Substitutions in a minibinder against Crh

The site on the HPr-like protein Crh from Priestia poses a mixed chemical problem. Its helices expose aliphatic, aromatic and methionine side chains next to an arginine, a histidine and polar backbone groups. A binder has to cover the greasy surface while leaving the polar groups either solvated or paired.

The target sequence was: MLIKRIMVQLPGGLQARHTALFVHKAFSFKSNILLAKDGKSANAKYIMKVMELAVKEGDEITLLTGGIDEHAAVRTLEEFLLTKHR

The starting design, a 93-residue minibinder, was: QIPIEKVGVAKFELELEEREVGGDLIVDVSVRNLDPDRPSVTLIAYELEDEDKEVVRFVRVAPGEEVTVRFTIPASEKVDGRVIAFAQEPPSQ

The two are predicted to dock like this:
Amino acid sequence: MLIKRIMVQLPGGLQARHTALFVHKAFSFKSNILLAKDGKSANAKYIMKVMELAVKEGDEITLLTGGIDEHAAVRTLEEFLLTKHR
Amino acid sequence: QIPIEKVGVAKFELELEEREVGGDLIVDVSVRNLDPDRPSVTLIAYELEDEDKEVVRFVRVAPGEEVTVRFTIPASEKVDGRVIAFAQEPPSQ
């Protein structure tokens, strides 16, 4: 299991479009993936729960991955959250 | 015409109809679940180009069924916008 703390640099954070893209990417991995903010967590493969976290640009979040492809999962999702353009 | 961006791998069909009523723009987005066995959880969002404003709807669409989501955009807010549609199977738990 990998744990990574990330300061979100994605413009607009995880609004509807970005959340849809993030969840879609997460779904391509076999690992279990949790996204956590301010004591709340969400399964990164479940769009409604991720939207409820209301992740904004500049927020610090924790990404937790566990499974056979956990390294690729954390790398891909971190890269997405650190993207500074749309 | 309002552009539509479709995201995800779930099988669904989208139809968008727009019309003006009293200066307001009425946007109807119909979502048809093409999966015969599994329901979908669908996010439909109307997103304004200036990115600070969006209206988000979640609908659960039973197998083979269709749900229509309506957005009413006041004349004062008619700027370029787009519809984002994402569908997924519900989590298995």

All structures and effects on binding described here came from prediction, and none was measured in a laboratory. Each trial was compared with the baseline, the best design up to that point.

Trial 1 changed V to Y at position 7, in the binder's first strand, and the modelled interface improved greatly. The valine had rested against target A20, L21 and H24, and the tyrosine kept A20 and L21. Elsewhere, binder V9 and F86 reached target F27 and binder D52 formed a salt bridge with target R86, while binder V41 and F58 drew back from target M48 and M51, respectively. The larger side chain may have helped by reseating the binder. This variant became the baseline.

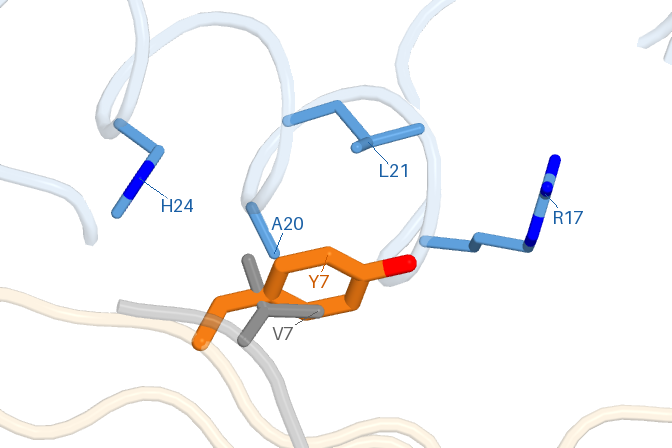
V to Y at position 7, with the old side chain in gray, the new one in orange, and target R17, A20, L21 and H24 in blue. Only one of the repeated predictions is pictured each time, with dashes for its possible hydrogen bonds; only those that persist from model to model count as bonds in the text.

Trial 2 combined E to G at position 47, in strand 4, with D to E at position 52, in a loop. Predicted affinity was lower. Glycine gave up the hydrogen bond from binder E47 to the backbone of target R17. The longer acid at 52 lost the salt bridge to target R86 and lay near the like charge of target E57. Either change could have been responsible, and neither was kept.

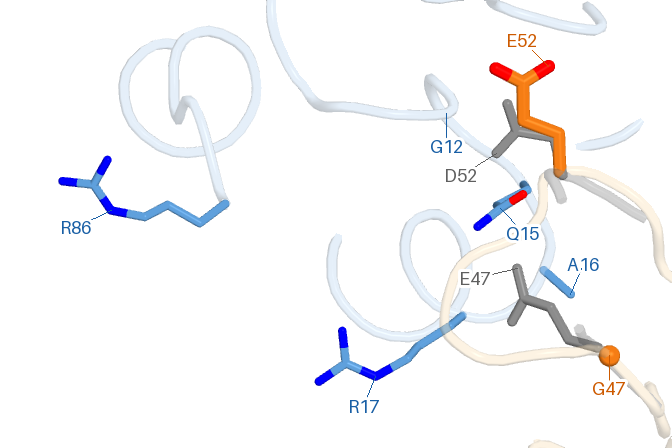
E to G at position 47 and D to E at position 52, with target Q15, A16, R17 and R86.

Trial 3 made E to D at position 5, in strand 1, and G to Q at loop position 8, and came out behind in the prediction. Binder E5 had formed a salt bridge with target R17, whereas aspartate, one methylene shorter, only grazed it. Position 8 stayed at the fringe of target H24. Lost reach was a plausible cause, although the glutamine may have contributed.

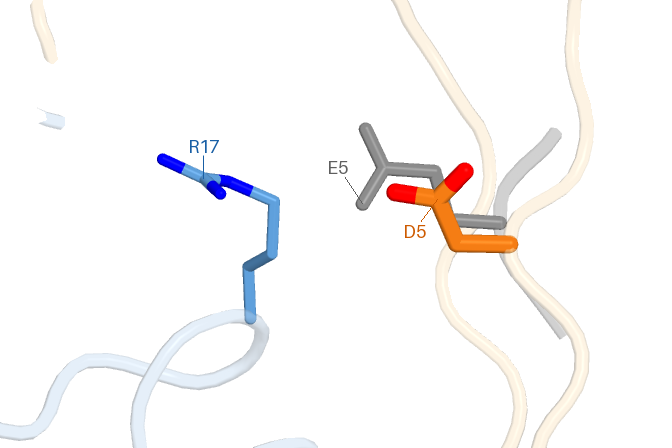
E to D at position 5, beside target R17.

Trial 4 changed V to L at position 41 and L to M at position 43, both in strand 4. The pair was computed to be favorable. Where valine had only brushed target M48, leucine lay against Y46 and M48. Methionine retained the contacts with target I47 and M51 and extended to A16, and binder F58 regained target M51. Longer nonpolar side chains seemed to fill this patch better, and both were carried forward.

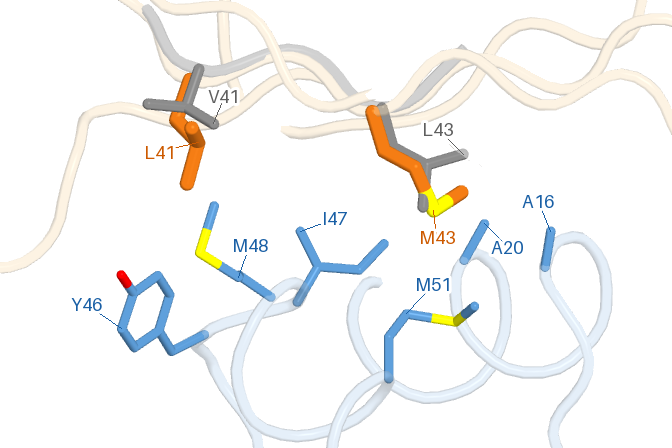
V to L at position 41 and L to M at position 43, with target A16, Y46, I47, M48 and M51.

In trial 5, Y to L at position 7 and A to G at loop position 10 were predicted to be harmful. Leucine touched target A20 and L21 just as tyrosine had, and position 10 made no lasting contact in either form. The contacts did not explain the result, and the baseline stood.

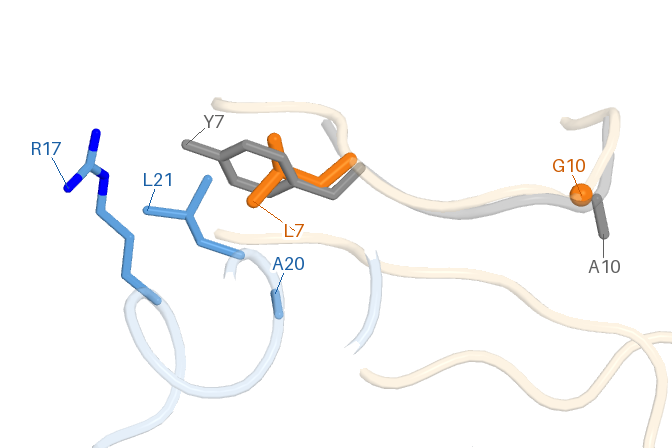
Y to L at position 7 and A to G at position 10, with target R17, A20 and L21.

Trial 6 changed A to L at position 45, in strand 4, and F to L at position 58, in strand 5. The modelled interface deteriorated sharply, and the binder could no longer be placed with confidence. In the baseline, binder A45 just reached target A16, while F58 covered target I47, M48 and M51. Crowding at 45 and loss of the broad ring at 58 were both possible causes.

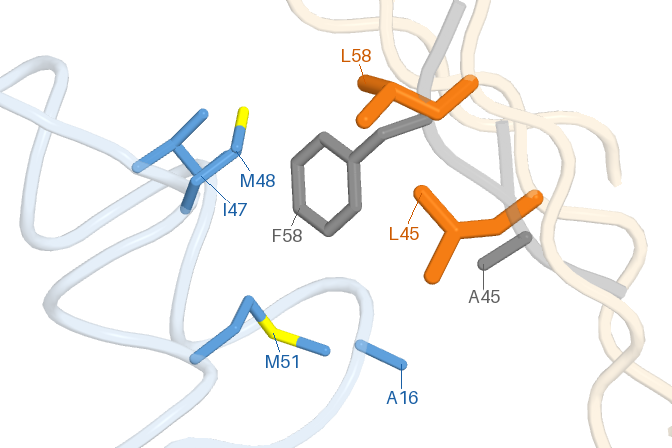
A to L at position 45 and F to L at position 58, with target A16, I47, M48 and M51.

Trial 7 made a single substitution, F to D at position 86 in strand 7, and predicted affinity was far lower. The phenylalanine had spanned target A20, V23, H24, F27 and I47, and with aspartate no reliable binding geometry emerged. A short carboxylate is costly to take out of water and was probably a poor match for this largely nonpolar surface.

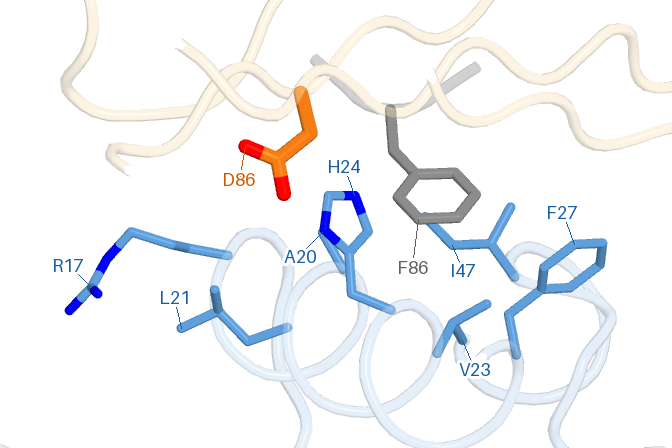
F to D at position 86, with target A20, V23, H24, F27 and I47.

Trial 8 paired E to L at position 47 with Q to P at position 88, in strand 7. It fell far behind in the prediction, and its placement was uncertain. Binder E47 had lain lightly against target Q15, A16 and R17, while Q88 had hydrogen-bonded to the backbone of target K45 and I47 and leaned on Y46. Proline cannot make those side-chain bonds and may also have distorted the strand, but its effect was not isolated.

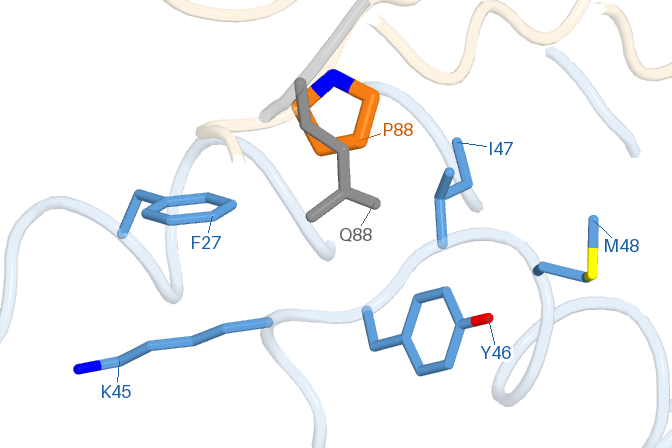
Q to P at position 88, with the variant laid onto the earlier design's pose beside target K45, Y46 and I47.

Trial 9 changed V to P at position 9 and V to R at position 79, both in loops, and predicted affinity was higher. Proline kept the contact with target F27, and position 79 had no stable partner before or after. Binder G8 gained a backbone hydrogen bond to target H24, Y7 reached the same histidine, and E5 settled against target R17. Proline may have stiffened the loop in a useful shape, though a contribution from arginine could not be excluded. Both substitutions entered the baseline.

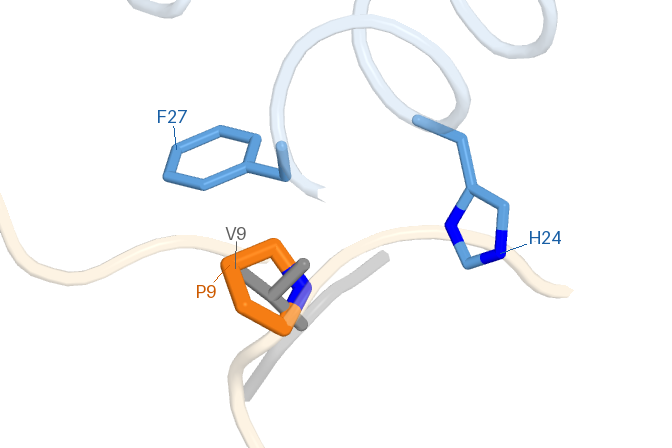
V to P at position 9, beside target H24 and F27.

Trial 10 introduced E to W at position 5 and V to L at position 56, in strand 5, and was computed to be strongly unfavorable. Tryptophan lost both the salt bridge and the packing that glutamate had made with target R17. Leucine, like valine, touched target M51. The visible loss was at position 5, consistent with trial 3, although neither trial changed it alone.

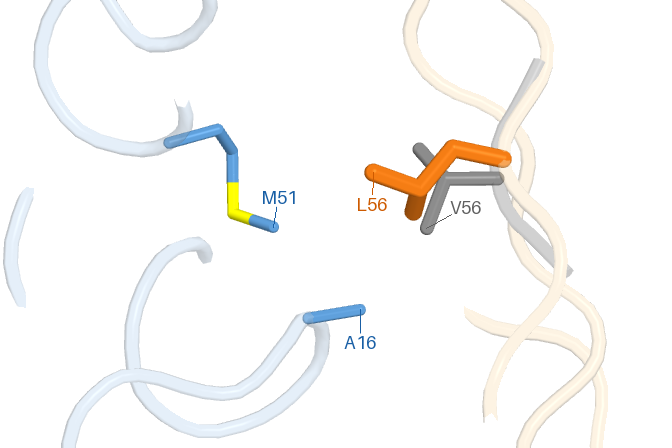
V to L at position 56, beside target A16 and M51.

Trial 11 changed Y back to V at position 7, and the modelled interface deteriorated greatly. Valine held target A20 and L21 but not H24. Binder G8 lost its hydrogen bond, P9 shifted from target F27 to H24, and binder F86 also let go of F27. This mirrored trial 1 and suggested that tyrosine helped position its neighbors along the target helix.

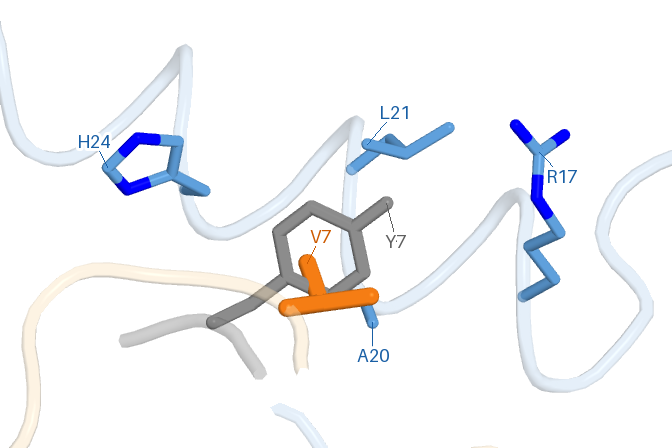
Y to V at position 7, with target R17, A20, L21 and H24.

In trial 12, I to Y at position 84, in strand 7, was predicted to be harmful. Both side chains lay against target R17, but with tyrosine, binder E5 lost its packing and salt bridge to that arginine. The ring may have displaced R17. Relief of a close like-charge approach between binder R82 and target R17 apparently did not compensate.

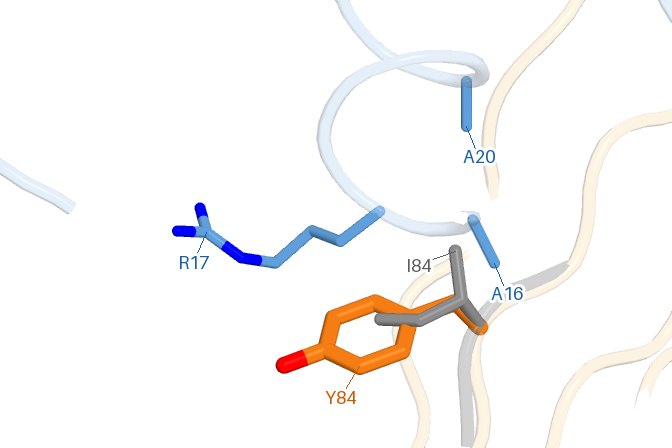
I to Y at position 84, with target A16, R17 and A20.

Trial 13 changed M to I at position 43, and predicted affinity was much lower. Methionine had bridged target A16, I47 and M51, whereas isoleucine reached only I47. Since both are hydrophobic, the difference probably lay in shape: an unbranched, flexible chain can extend where a shorter, beta-branched one cannot.

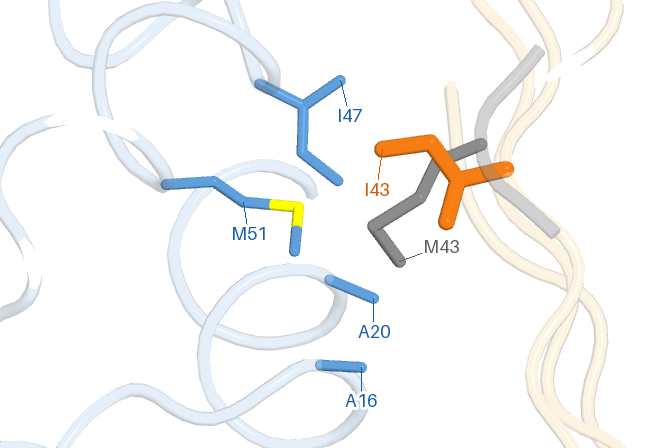
M to I at position 43, with target A16, A20, I47 and M51.

Trial 14 combined E to L at position 47 with V to A at position 56 and came out far behind in the prediction. Leucine touched target R17 but could not replace the glutamate's hydrogen bond to its backbone, and alanine fell short of target M51. A polar contact and a nonpolar one were lost together, so their costs could not be separated.

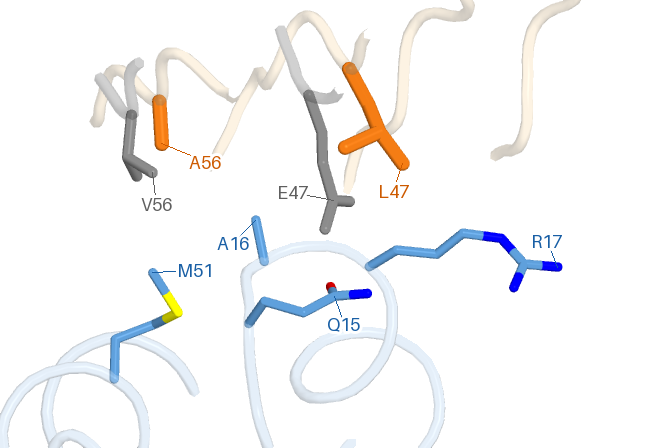
E to L at position 47 and V to A at position 56, with target Q15, A16, R17 and M51.

Trial 15 made F to Y at position 86 and Q to G at position 88, which was predicted to be very harmful. Tyrosine kept most of the ring's contacts but lost target F27. Glycine gave up target Y46 and the bonds to the K45 and I47 backbone, and binder E47 also lost its bond to target R17. The missing amide seemed a likely cause, though the added hydroxyl may have cost something too.

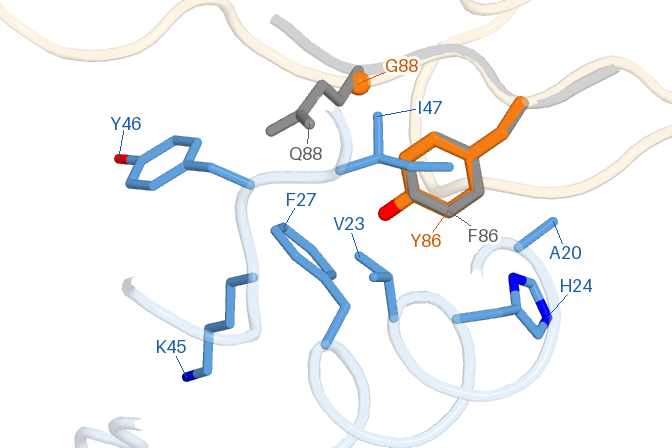
F to Y at position 86 and Q to G at position 88, with target V23, H24, F27, K45, Y46 and I47.

Trial 16 changed Y to V at position 7 and Q to H at position 88, and the modelled interface deteriorated markedly. Valine kept target A20, L21 and H24, but binder G8 again lost its hydrogen bond. Histidine touched target F27, Y46 and I47 and bonded to the I47 backbone, though no longer to K45. Valine alone had been very unfavorable in trial 11, so little could be concluded about histidine.

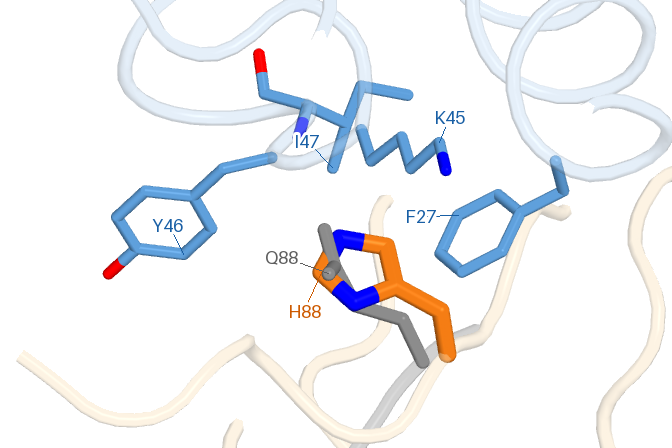
Q to H at position 88, with target F27, K45, Y46 and I47.

In trial 17, M to I at position 43 and F to P at position 86 were computed to be highly unfavorable. No dependable complex was predicted, so new contacts could not be read. The pair removed both the methionine spanning target A16, I47 and M51 and the ring lying between target V23 and I47. Isoleucine had already been damaging alone, and proline within a strand may have added strain.

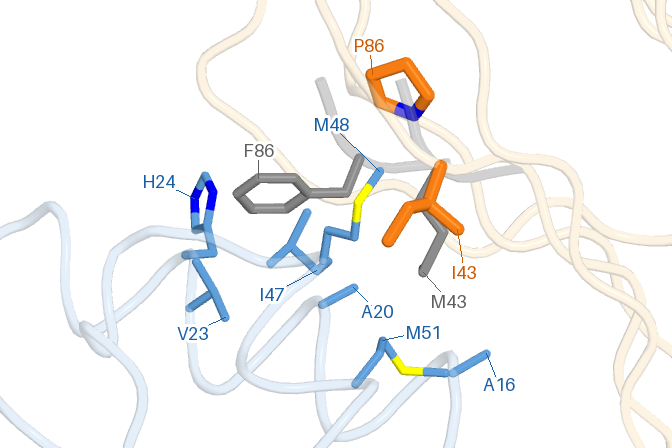
M to I at position 43 and F to P at position 86, with the variant laid onto the earlier design's pose near target A16, V23, H24, I47 and M51.

Trial 18 changed P to N at position 9 and Q to V at position 88, and predicted affinity was far lower. Asparagine only skimmed target F27. Valine reached F27 but gave up target Y46 and the backbone hydrogen bonds. Binder Y7 also left target H24, and binder E47 lost its bond to target R17. New nonpolar contacts, including binder F58 against target I47, apparently could not offset these losses.

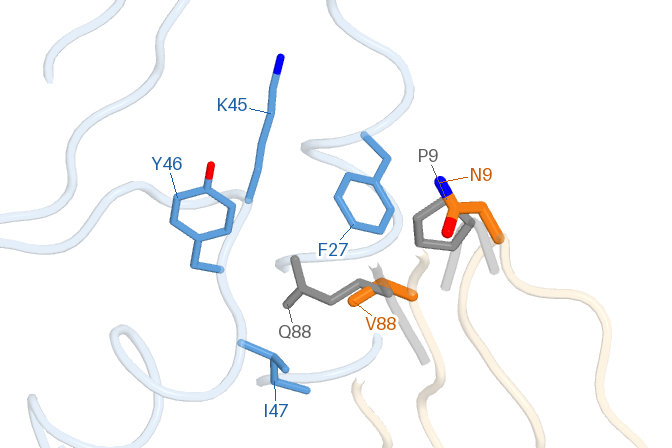
P to N at position 9 and Q to V at position 88, with target F27, K45, Y46 and I47.

The best of the series was the trial 9 variant, which differed from the start in carrying Y7, P9, L41, M43 and R79. It came out far ahead of the start in the prediction, with a confidently modelled interface.

Its sequence was: QIPIEKYGPAKFELELEEREVGGDLIVDVSVRNLDPDRPSLTMIAYELEDEDKEVVRFVRVAPGEEVTVRFTIPASEKRDGRVIAFAQEPPSQ

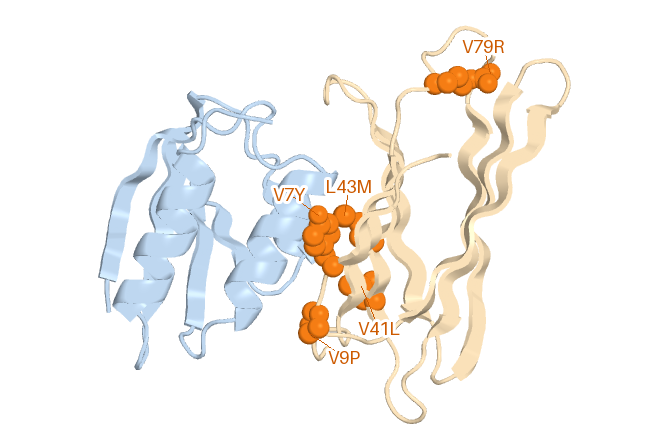
The whole final complex, with the target in pale blue, the binder in pale orange and the side chains that differ from the start as orange spheres.

Against this target, the predictions favored a well-filled nonpolar center. That meant binder Y7 over target A20, L21 and H24, binder F86 between the same helix and target I47, and a long, flexible M43 reaching target A16, I47 and M51. Binder L41, V56 and F58 covered the target's M48 and M51, and the loop holding G8 and P9 met target H24 and F27, although these positions were only varied in pairs.

At the rim, the predictions favored polar side chains with enough reach: binder E5 for the charge of target R17, binder E47 for its backbone, and binder Q88 for the backbone of target K45 and I47, again on evidence from paired substitutions. Binder E54 bonded to the backbone of target A16 but was never varied. The predictions argued against smaller aliphatic residues at binder position 7, beta-branching at 43, a bulky ring at 84, an acid at 86, proline in strand 7, and giving up hydrogen bonds to the target backbone for extra hydrophobic contact.